A binder at this site had to solve two chemical problems at once: covering a hydrophobic patch on a helical surface, and accommodating the arginines, lysines and exposed strand backbone beside it. The target was the cytotoxic translational repressor of a toxin-antitoxin stability system from Cyanophyceae, and the binder was a nanobody of 117 residues. All structures and outcomes described here were computed predictions, untested by experiment.

Target sequence: MTESQQRALRIKKSARKNLVDLQPKFFKQVMTKILQLLEDAQPQDCKSLKGYSGVYRVDQGEYRILYTISEDAIEVFRVGKRNDDEVYENL

Starting nanobody: EVQLVESGGGLVQPGRSLTLSCAASGFTFSSYWMGWYRQAPGKQRELVAAIVFGRTNYADSVKGRFTISRDNAKNSIYLQMNSLRPEDTALYYCAALSDSDYGRLYWGQGTQVTVSS

A model of the two together, with the target as the first chain:
């Protein structure tokens, strides 16, 4: 049992729809990557999004996960293919 | 208020079985993503099994040995764990992802499973 407080994890409804549309093997891989953010919110492969304060990305295979970090929460708001500019639309 | 209460953990010998239960309250169970996660000492929490809109997903290390099931009438999910190995030793958590716009992931307190000779 950890002695430190963990952040809550929140996943935007549209990101949950992105996740449901993944094939099962990619869903489990991406979901596992998202859960790991609770242990380390800025892992080695994390990048800040240029021009968007407080917005970060991590990748799992061909998929990119966009999220924010606050004192209380990790909030995942988008999952999409990392080579598809649509993942960045309407930020 | 969302609450998740796990039960069914214990100390068992390798090769034996356990059934974990998770009773949920404070939400409409059928619209939530439900799953089981585990954390061994010194390791990150990992997905064991999940039910998302009727689809089941399993970690590779448990596929064929563990079965997740759901009983919406009892607001409960279960994890049938067969052919247990020492590597399955962990604190097992039930988790639910709420159906709000920014759905929060809720965790139970966890139930300890220890597989040892």
């Amino acid at each position: 049992m950890t002695e430190s407080q963990q952040r809550a994890l929140r996943i935007k409804k549209s990101a949950r729809k992105n996740l449901v549309d993944l094939q099962p093997k990619f869903f489990k891989q991406v979901m596992t990557k998202i859960l790991q953010l609770l242990e380390d919110a800025q892992p080695q492969d994390c990048k800040s999004l240029k021009g968007y304060s407080g917005v970060y990305r991590v990748d799992q295979g061909e998929y990119r996960i966009l999220y924010t970090i606050s004192e209380d929460a990790i909030e995942v708001f988008r999952v999409g293919k990392r080579n598809d500019d649509e993942v960045y639309e309407n930020l | 208020e969302v609450q998740l209460v796990e039960s069914g953990g214990g100390l068992v010998q390798p090769g034996r079985s356990l059934t974990l239960s998770c009773a949920a309250s404070g939400f409409t169970f059928s619209s939530y993503w439900m799953g089981w996660y585990r954390q061994a000492p010194g390791k990150q929490r990992e997905l064991v099994a999940a039910i998302v809109f009727g689809r089941t997903n399993y970690a590779d290390s448990v596929k064929g040995r563990f079965t997740i099931s759901r009983d919406n009438a009892k607001n409960s999910i279960y994890l049938q764990m067969n052919s247990l190995r020492p590597e399955d030793t962990a604190l097992y958590y039930c988790a639910a992802l709420s159906d709000s716009d920014y759905g929060r992931l809720y965790w139970g307190q966890g139930t300890q499973v220890t597989v040892s000779s």

Numbering runs sequentially along each chain, with no antibody scheme, and residues belong to the nanobody unless marked as the target's. In the starting model, Trp33 of the first binding loop, CDR1, rested on target Arg16, Leu19 and Phe27. CDR2 met target Val20 and Phe27, CDR3 paired its backbone with the target strand at Leu9 and Ile11, and the framework covered target Leu35 and its neighbours. Each round made substitutions in the best design so far, called the template, and was judged against it.

In round 1, the p.Tyr58Glu + p.Ser100Trp + p.Arg104Tyr variant was predicted to bind far worse. Tyr58 and Ser100 had made backbone hydrogen bonds to target Lys28 and Arg16, respectively, while Arg104 had lain against target Arg10. The variant could not be placed reliably on the target, and no single substitution could be blamed.

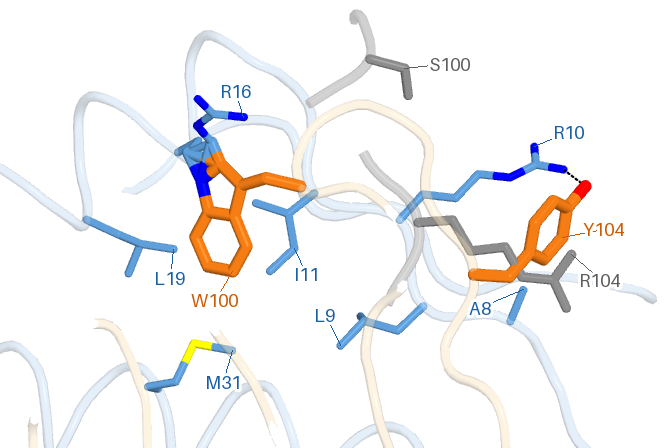
The p.Ser100Trp and p.Arg104Tyr sites near target Arg10, Ile11 and Arg16, with old side chains gray, new ones orange and target residues blue. Each close-up shows one of several predicted models, with close polar atoms joined by dashes; the discussion ignores those that don't recur across predictions.

As a result of p.Ser98Gly + p.Asp99Glu + p.Asp101Ile in round 2, much predicted affinity was lost. Ser98 had only grazed target Arg16, but Asp99 had formed a salt bridge with it, and Asp101 had bonded backbone to backbone with target Lys13. No dependable pose emerged, perhaps because the combined changes in flexibility, reach and charge unsettled CDR3.

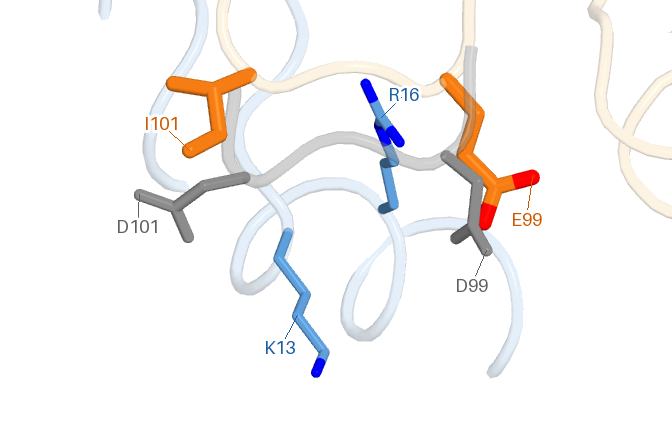
The p.Asp99Glu and p.Asp101Ile sites with target Lys13 and Arg16.

Round 3 assessed p.Tyr102Gly, which outperformed the template in the prediction and was carried forward. Tyrosine had pressed against target Arg10, Ile11, Lys12, Glu75 and Phe77, whereas glycine made only glancing contact. Asp101 gained a salt bridge and a backbone hydrogen bond to target Arg10, although its bond to target Lys13 disappeared, as did that of Ser100 to target Arg16. The ring may have constrained the loop, a reminder that a side chain can touch a great deal without helping.

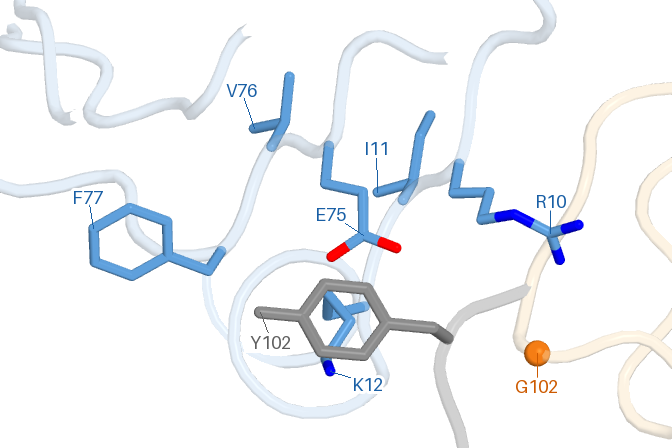
The p.Tyr102Gly site with target Arg10, Ile11, Lys12, Glu75 and Phe77.

In round 4, p.Leu105Trp seemed to hurt modelled binding. Like leucine, tryptophan touched target Leu9 and paired with its backbone, and it also reached target Ile11, Met31 and Leu35. However, Gln39 lost a hydrogen bond to target Glu39, suggesting that the extra bulk was accommodated at a cost elsewhere.

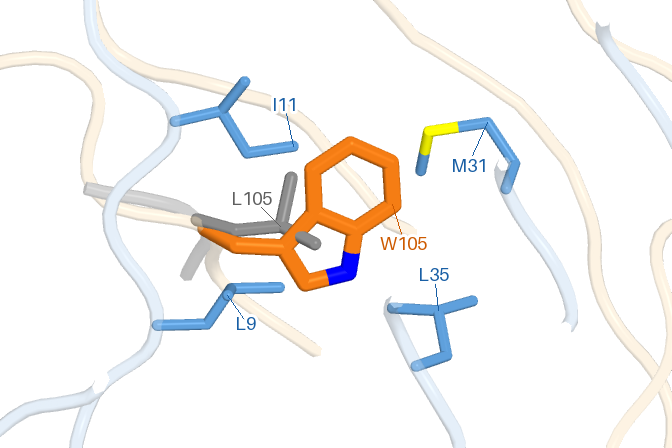
The p.Leu105Trp site among target Leu9, Ile11, Met31 and Leu35.

With p.Trp33Ser installed in round 5, the nanobody was predicted to be an inferior binder. Tryptophan had spanned target Arg16, Leu19, Phe27 and Met31, while serine held no lasting contact. The pose shifted, bringing Phe53 onto target Arg16 and Phe27 but breaking framework contacts with target Lys28, Gln36 and Glu39. The rearrangement apparently could not make up for the missing indole ring.

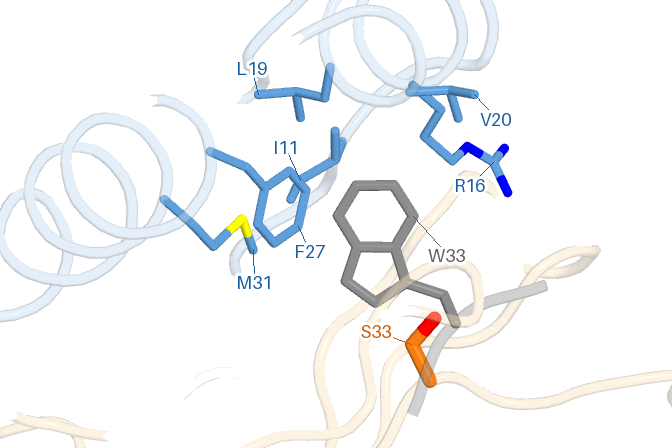
The p.Trp33Ser site with target Arg16, Leu19, Phe27 and Met31.

Round 6's p.Gly103Ala was computed to be highly detrimental to binding. Gly103 had paired with the backbone of target Ile11, and the variant had no trustworthy pose. Glycine fits tight spaces and adopts backbone angles that other residues resist, so even a methyl group may have disrupted the pairing.

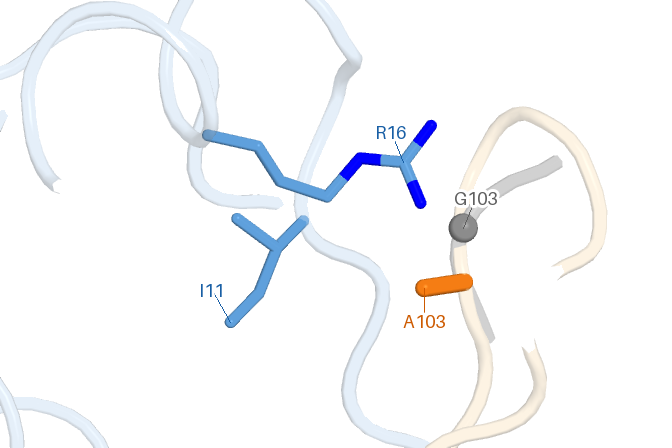
The p.Gly103Ala site beside target Ile11 and Arg16.

For the p.Trp33Phe variant of round 7, the predicted interface was far worse. The tryptophan's contacts with target Arg16, Leu19, Phe27 and Met31 gave way to an uncertain placement of the whole nanobody. Aromatic character alone seemed insufficient here.

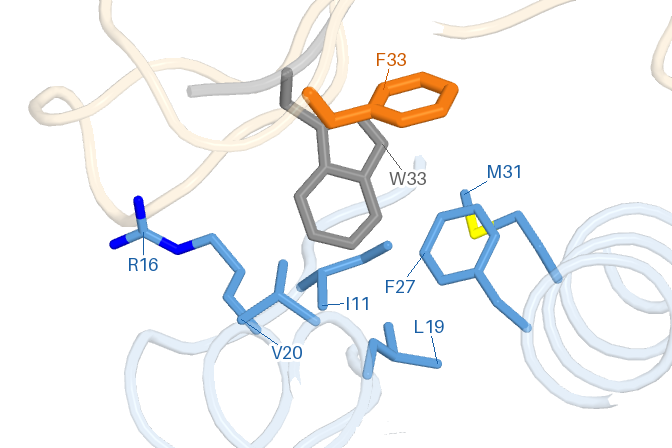
The p.Trp33Phe site facing target Arg16, Leu19, Phe27 and Met31.

Following p.Leu105Arg in round 8, predicted affinity fell sharply. Leucine had contacted target Leu9 through both packing and a backbone hydrogen bond, but the arginine variant found no convincing pose. A likely reason was the cost of stripping water from a charged group in hydrophobic surroundings.

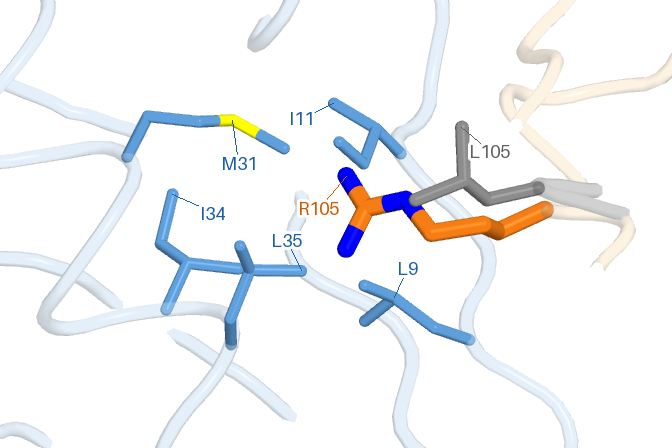
The p.Leu105Arg variant laid onto the earlier design's pose, near target Leu9, Ile11, Met31, Ile34 and Leu35.

Round 9 assessed p.Leu105Tyr, and the modelled binder underperformed the template. Tyrosine kept the interactions with target Leu9 and added target Ile11 and Met31, yet Gln39 again lost its bond to target Glu39. As with tryptophan, a larger ring appeared to fit less well than leucine.

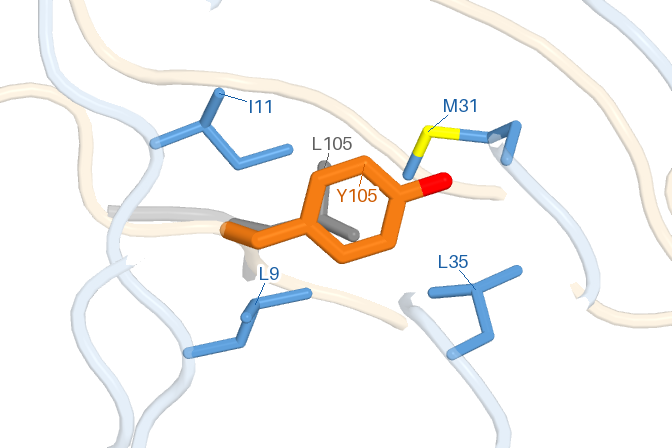
The p.Leu105Tyr site among target Leu9, Ile11, Met31 and Leu35.

In round 10, p.Phe53Tyr seemed to help predicted binding, and it entered the template. Both rings lay against target Val20, while the hydrogen bond to target Glu39 passed from Gln39 to Gln44. The new hydroxyl had no evident partner, so the local contacts did not explain the gain.

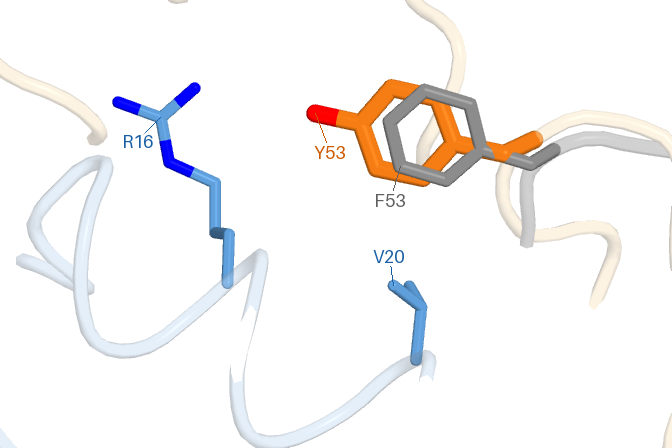
The p.Phe53Tyr site with target Arg16 and Val20.

Carrying p.Trp33Ser + p.Asp101Glu + p.Leu105Arg, the round 11 design was expected to be a far inferior binder. The original residues had engaged the target at the Phe27 patch, Arg10 and the Leu9 backbone, respectively, and no reliable pose remained. The substitutions at 33 and 105 had each fared poorly alone, so little could be inferred about Glu101.

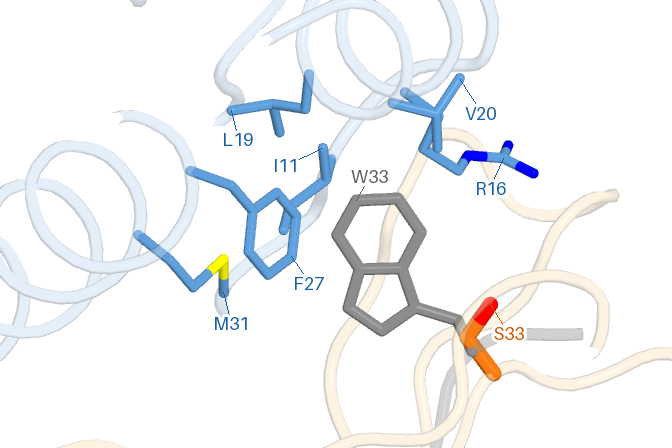
The p.Trp33Ser site, with the variant laid onto the earlier design's pose, near target Arg16, Leu19 and Phe27.

In round 12, p.Tyr53Arg + p.Arg55Lys + p.Gly102Pro was predicted to be detrimental to binding. Arg53 still touched target Val20, but Lys55 lost the hydrogen bond that Arg55 had made to that residue's backbone. Pro102 settled against target Arg10, Lys12 and Glu75, while Asp99 lost its salt bridge to target Arg16 and Asp101 its backbone bond to target Arg10. Either loop could have been responsible.

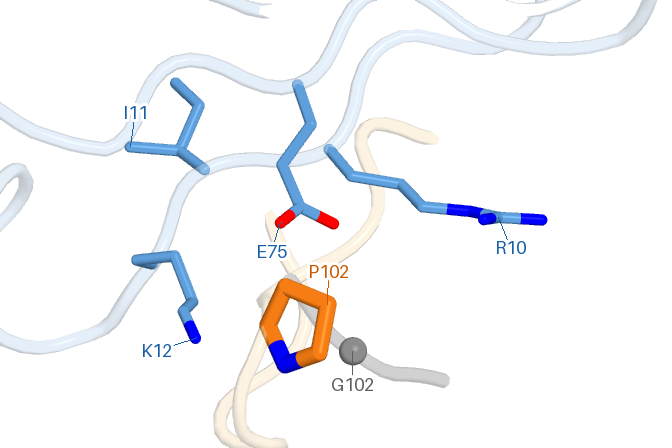
The p.Gly102Pro site with target Arg10, Ile11, Lys12 and Glu75.

For p.Arg55Leu in round 13, modelled binding was worse. Arginine had leaned on target Val20 and donated a hydrogen bond to its backbone, whereas leucine made no consistent contact. Its shorter side chain has no donor, which plausibly explained the decline.

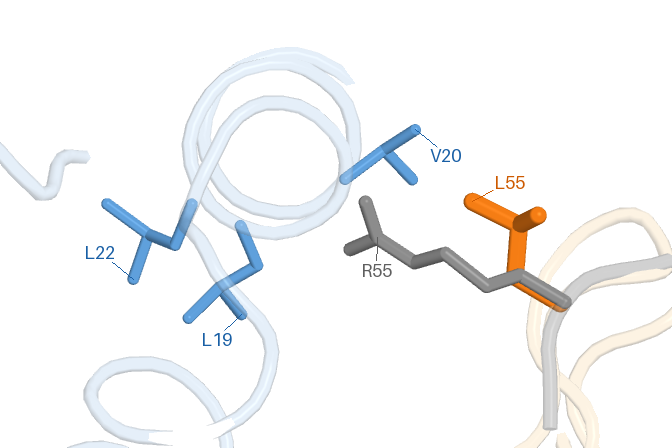
The p.Arg55Leu site near target Leu19, Val20 and Leu22.

As a result of p.Trp33Gln in round 14, computed affinity dropped steeply. Glutamine retained none of the packing on target Arg16, Leu19 and Phe27. The nanobody shifted, with Tyr53 meeting target Arg16 and Gln44 losing contacts with target Gln36 and Glu39. A flexible amide seemed a poor replacement for a broad, rigid ring.

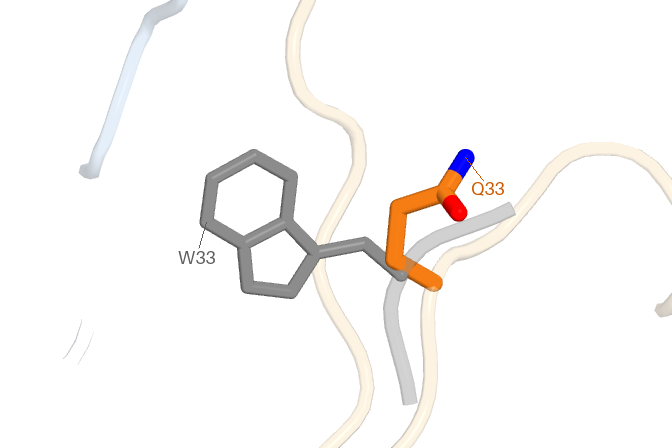
The p.Trp33Gln site, with the old binder laid onto the new pose and no target residue close enough to draw.

Round 15 assessed p.Trp33Asp, which fell far below the template in predicted binding. No credible pose was found. Aspartate might have seemed a partner for target Arg16, but it offered little to target Leu19 and Phe27, which tryptophan had also covered.

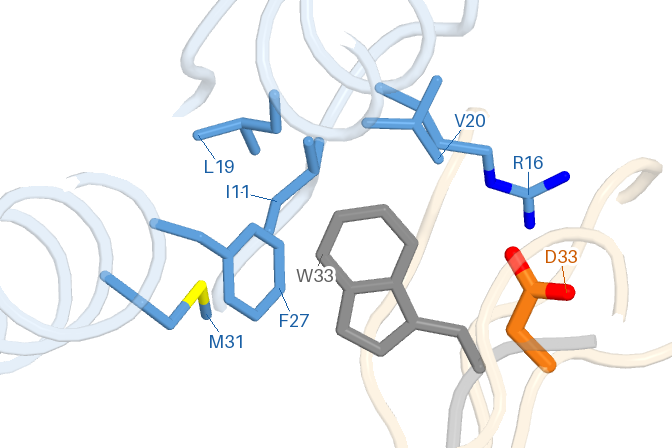
The p.Trp33Asp site with target Arg16, Leu19, Val20 and Phe27.

Revisited on the newer template in round 16, p.Trp33Phe seemed to hurt modelled binding severely. This time a pose was obtained, in which phenylalanine reached target Phe27 but missed target Arg16 and Leu19. Tyr32 picked up target Arg16, while Arg55 lost its bond to target Val20. The smaller ring apparently could not span the patch.

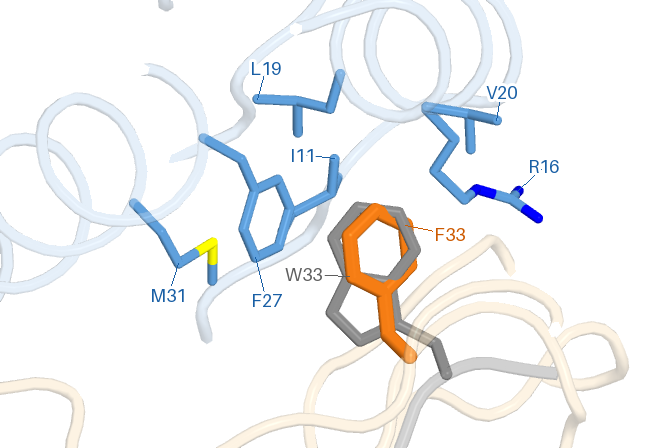
The p.Trp33Phe site with target Arg16, Leu19, Val20 and Phe27.

With p.Tyr53Ile + p.Tyr58Gln + p.Arg104Glu installed in round 17, the nanobody was predicted to be a superior binder and became the template. Ile53 only brushed target Val20, and Gln58 lacked the earlier backbone bond to target Lys28. Glu104, however, formed a salt bridge with target Arg10, where two positive charges had previously sat together. Hydrogen bonding to target Gln36 and Glu39 also moved from Gln44 to the Arg45 backbone, with Gln39 again bonding to target Glu39. The charge reversal offered an appealing explanation, but it was never tested alone.

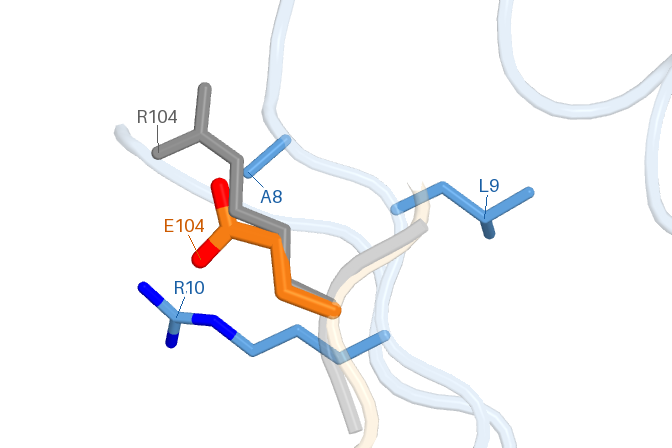
The p.Arg104Glu site beside target Ala8, Leu9 and Arg10.

In round 18, p.Arg55Asp was computed to be strongly detrimental to binding. Aspartate merely skimmed target Val20, and the hydrogen bonds from Gln39 and Arg45 to the target were lost. A carboxylate cannot donate a hydrogen bond to a backbone carbonyl and may repel it, which could explain a larger setback than leucine had caused.

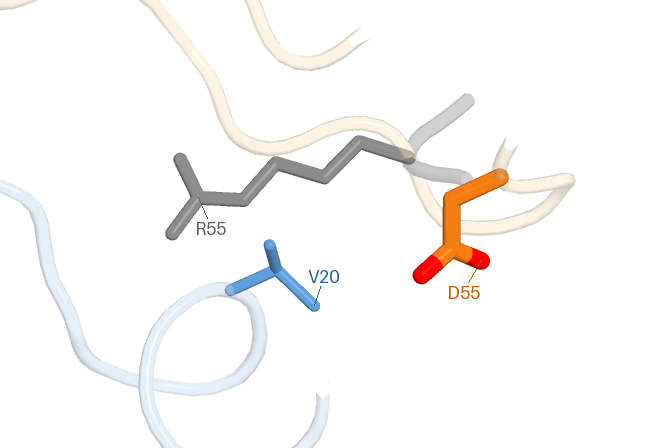
The p.Arg55Asp site near target Val20, with the old binder laid onto the new pose.

The best design overall came from round 17. It differed from the start by p.Phe53Ile + p.Tyr58Gln + p.Tyr102Gly + p.Arg104Glu and was predicted to bind far better, with a confidently modelled interface.

Final nanobody: EVQLVESGGGLVQPGRSLTLSCAASGFTFSSYWMGWYRQAPGKQRELVAAIVIGRTNQADSVKGRFTISRDNAKNSIYLQMNSLRPEDTALYYCAALSDSDGGELYWGQGTQVTVSS

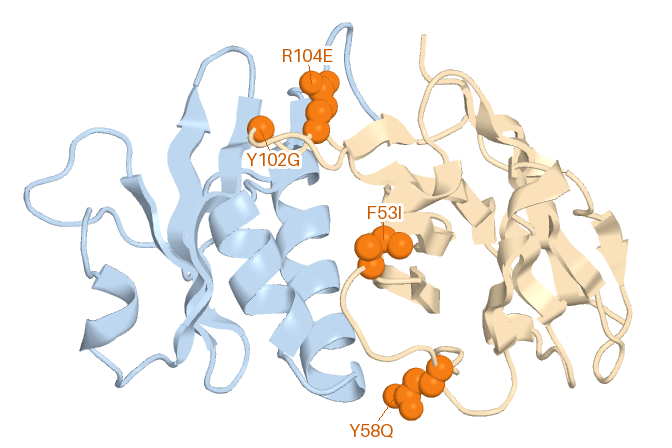
The whole final complex, with the target pale blue, the binder pale orange and side chains that differ from the start as orange spheres.

Taken together, the predictions favored tryptophan at 33, spread across target Arg16, Leu19, Val20 and Phe27, and arginine at 55, reaching the backbone of target Val20. They favored a CDR3 paired with the target strand, using glycine at 103 opposite target Ile11 and leucine at 105 opposite target Leu9, while residues 99 to 101 engaged target Arg16 and Lys13. Glycine was preferred to tyrosine at 102. Glutamate at 104 suited target Arg10, though it was supported only in combination with Ile53 and Gln58. Framework residues Tyr37, Gln39, Gln44, Arg45, Leu47 and Trp107 extended the interface but were never varied. The predictions argued against smaller side chains at 33, loss of the long hydrogen-bond donor at 55, even a methyl group at 103, and large rings or a positive charge at 105.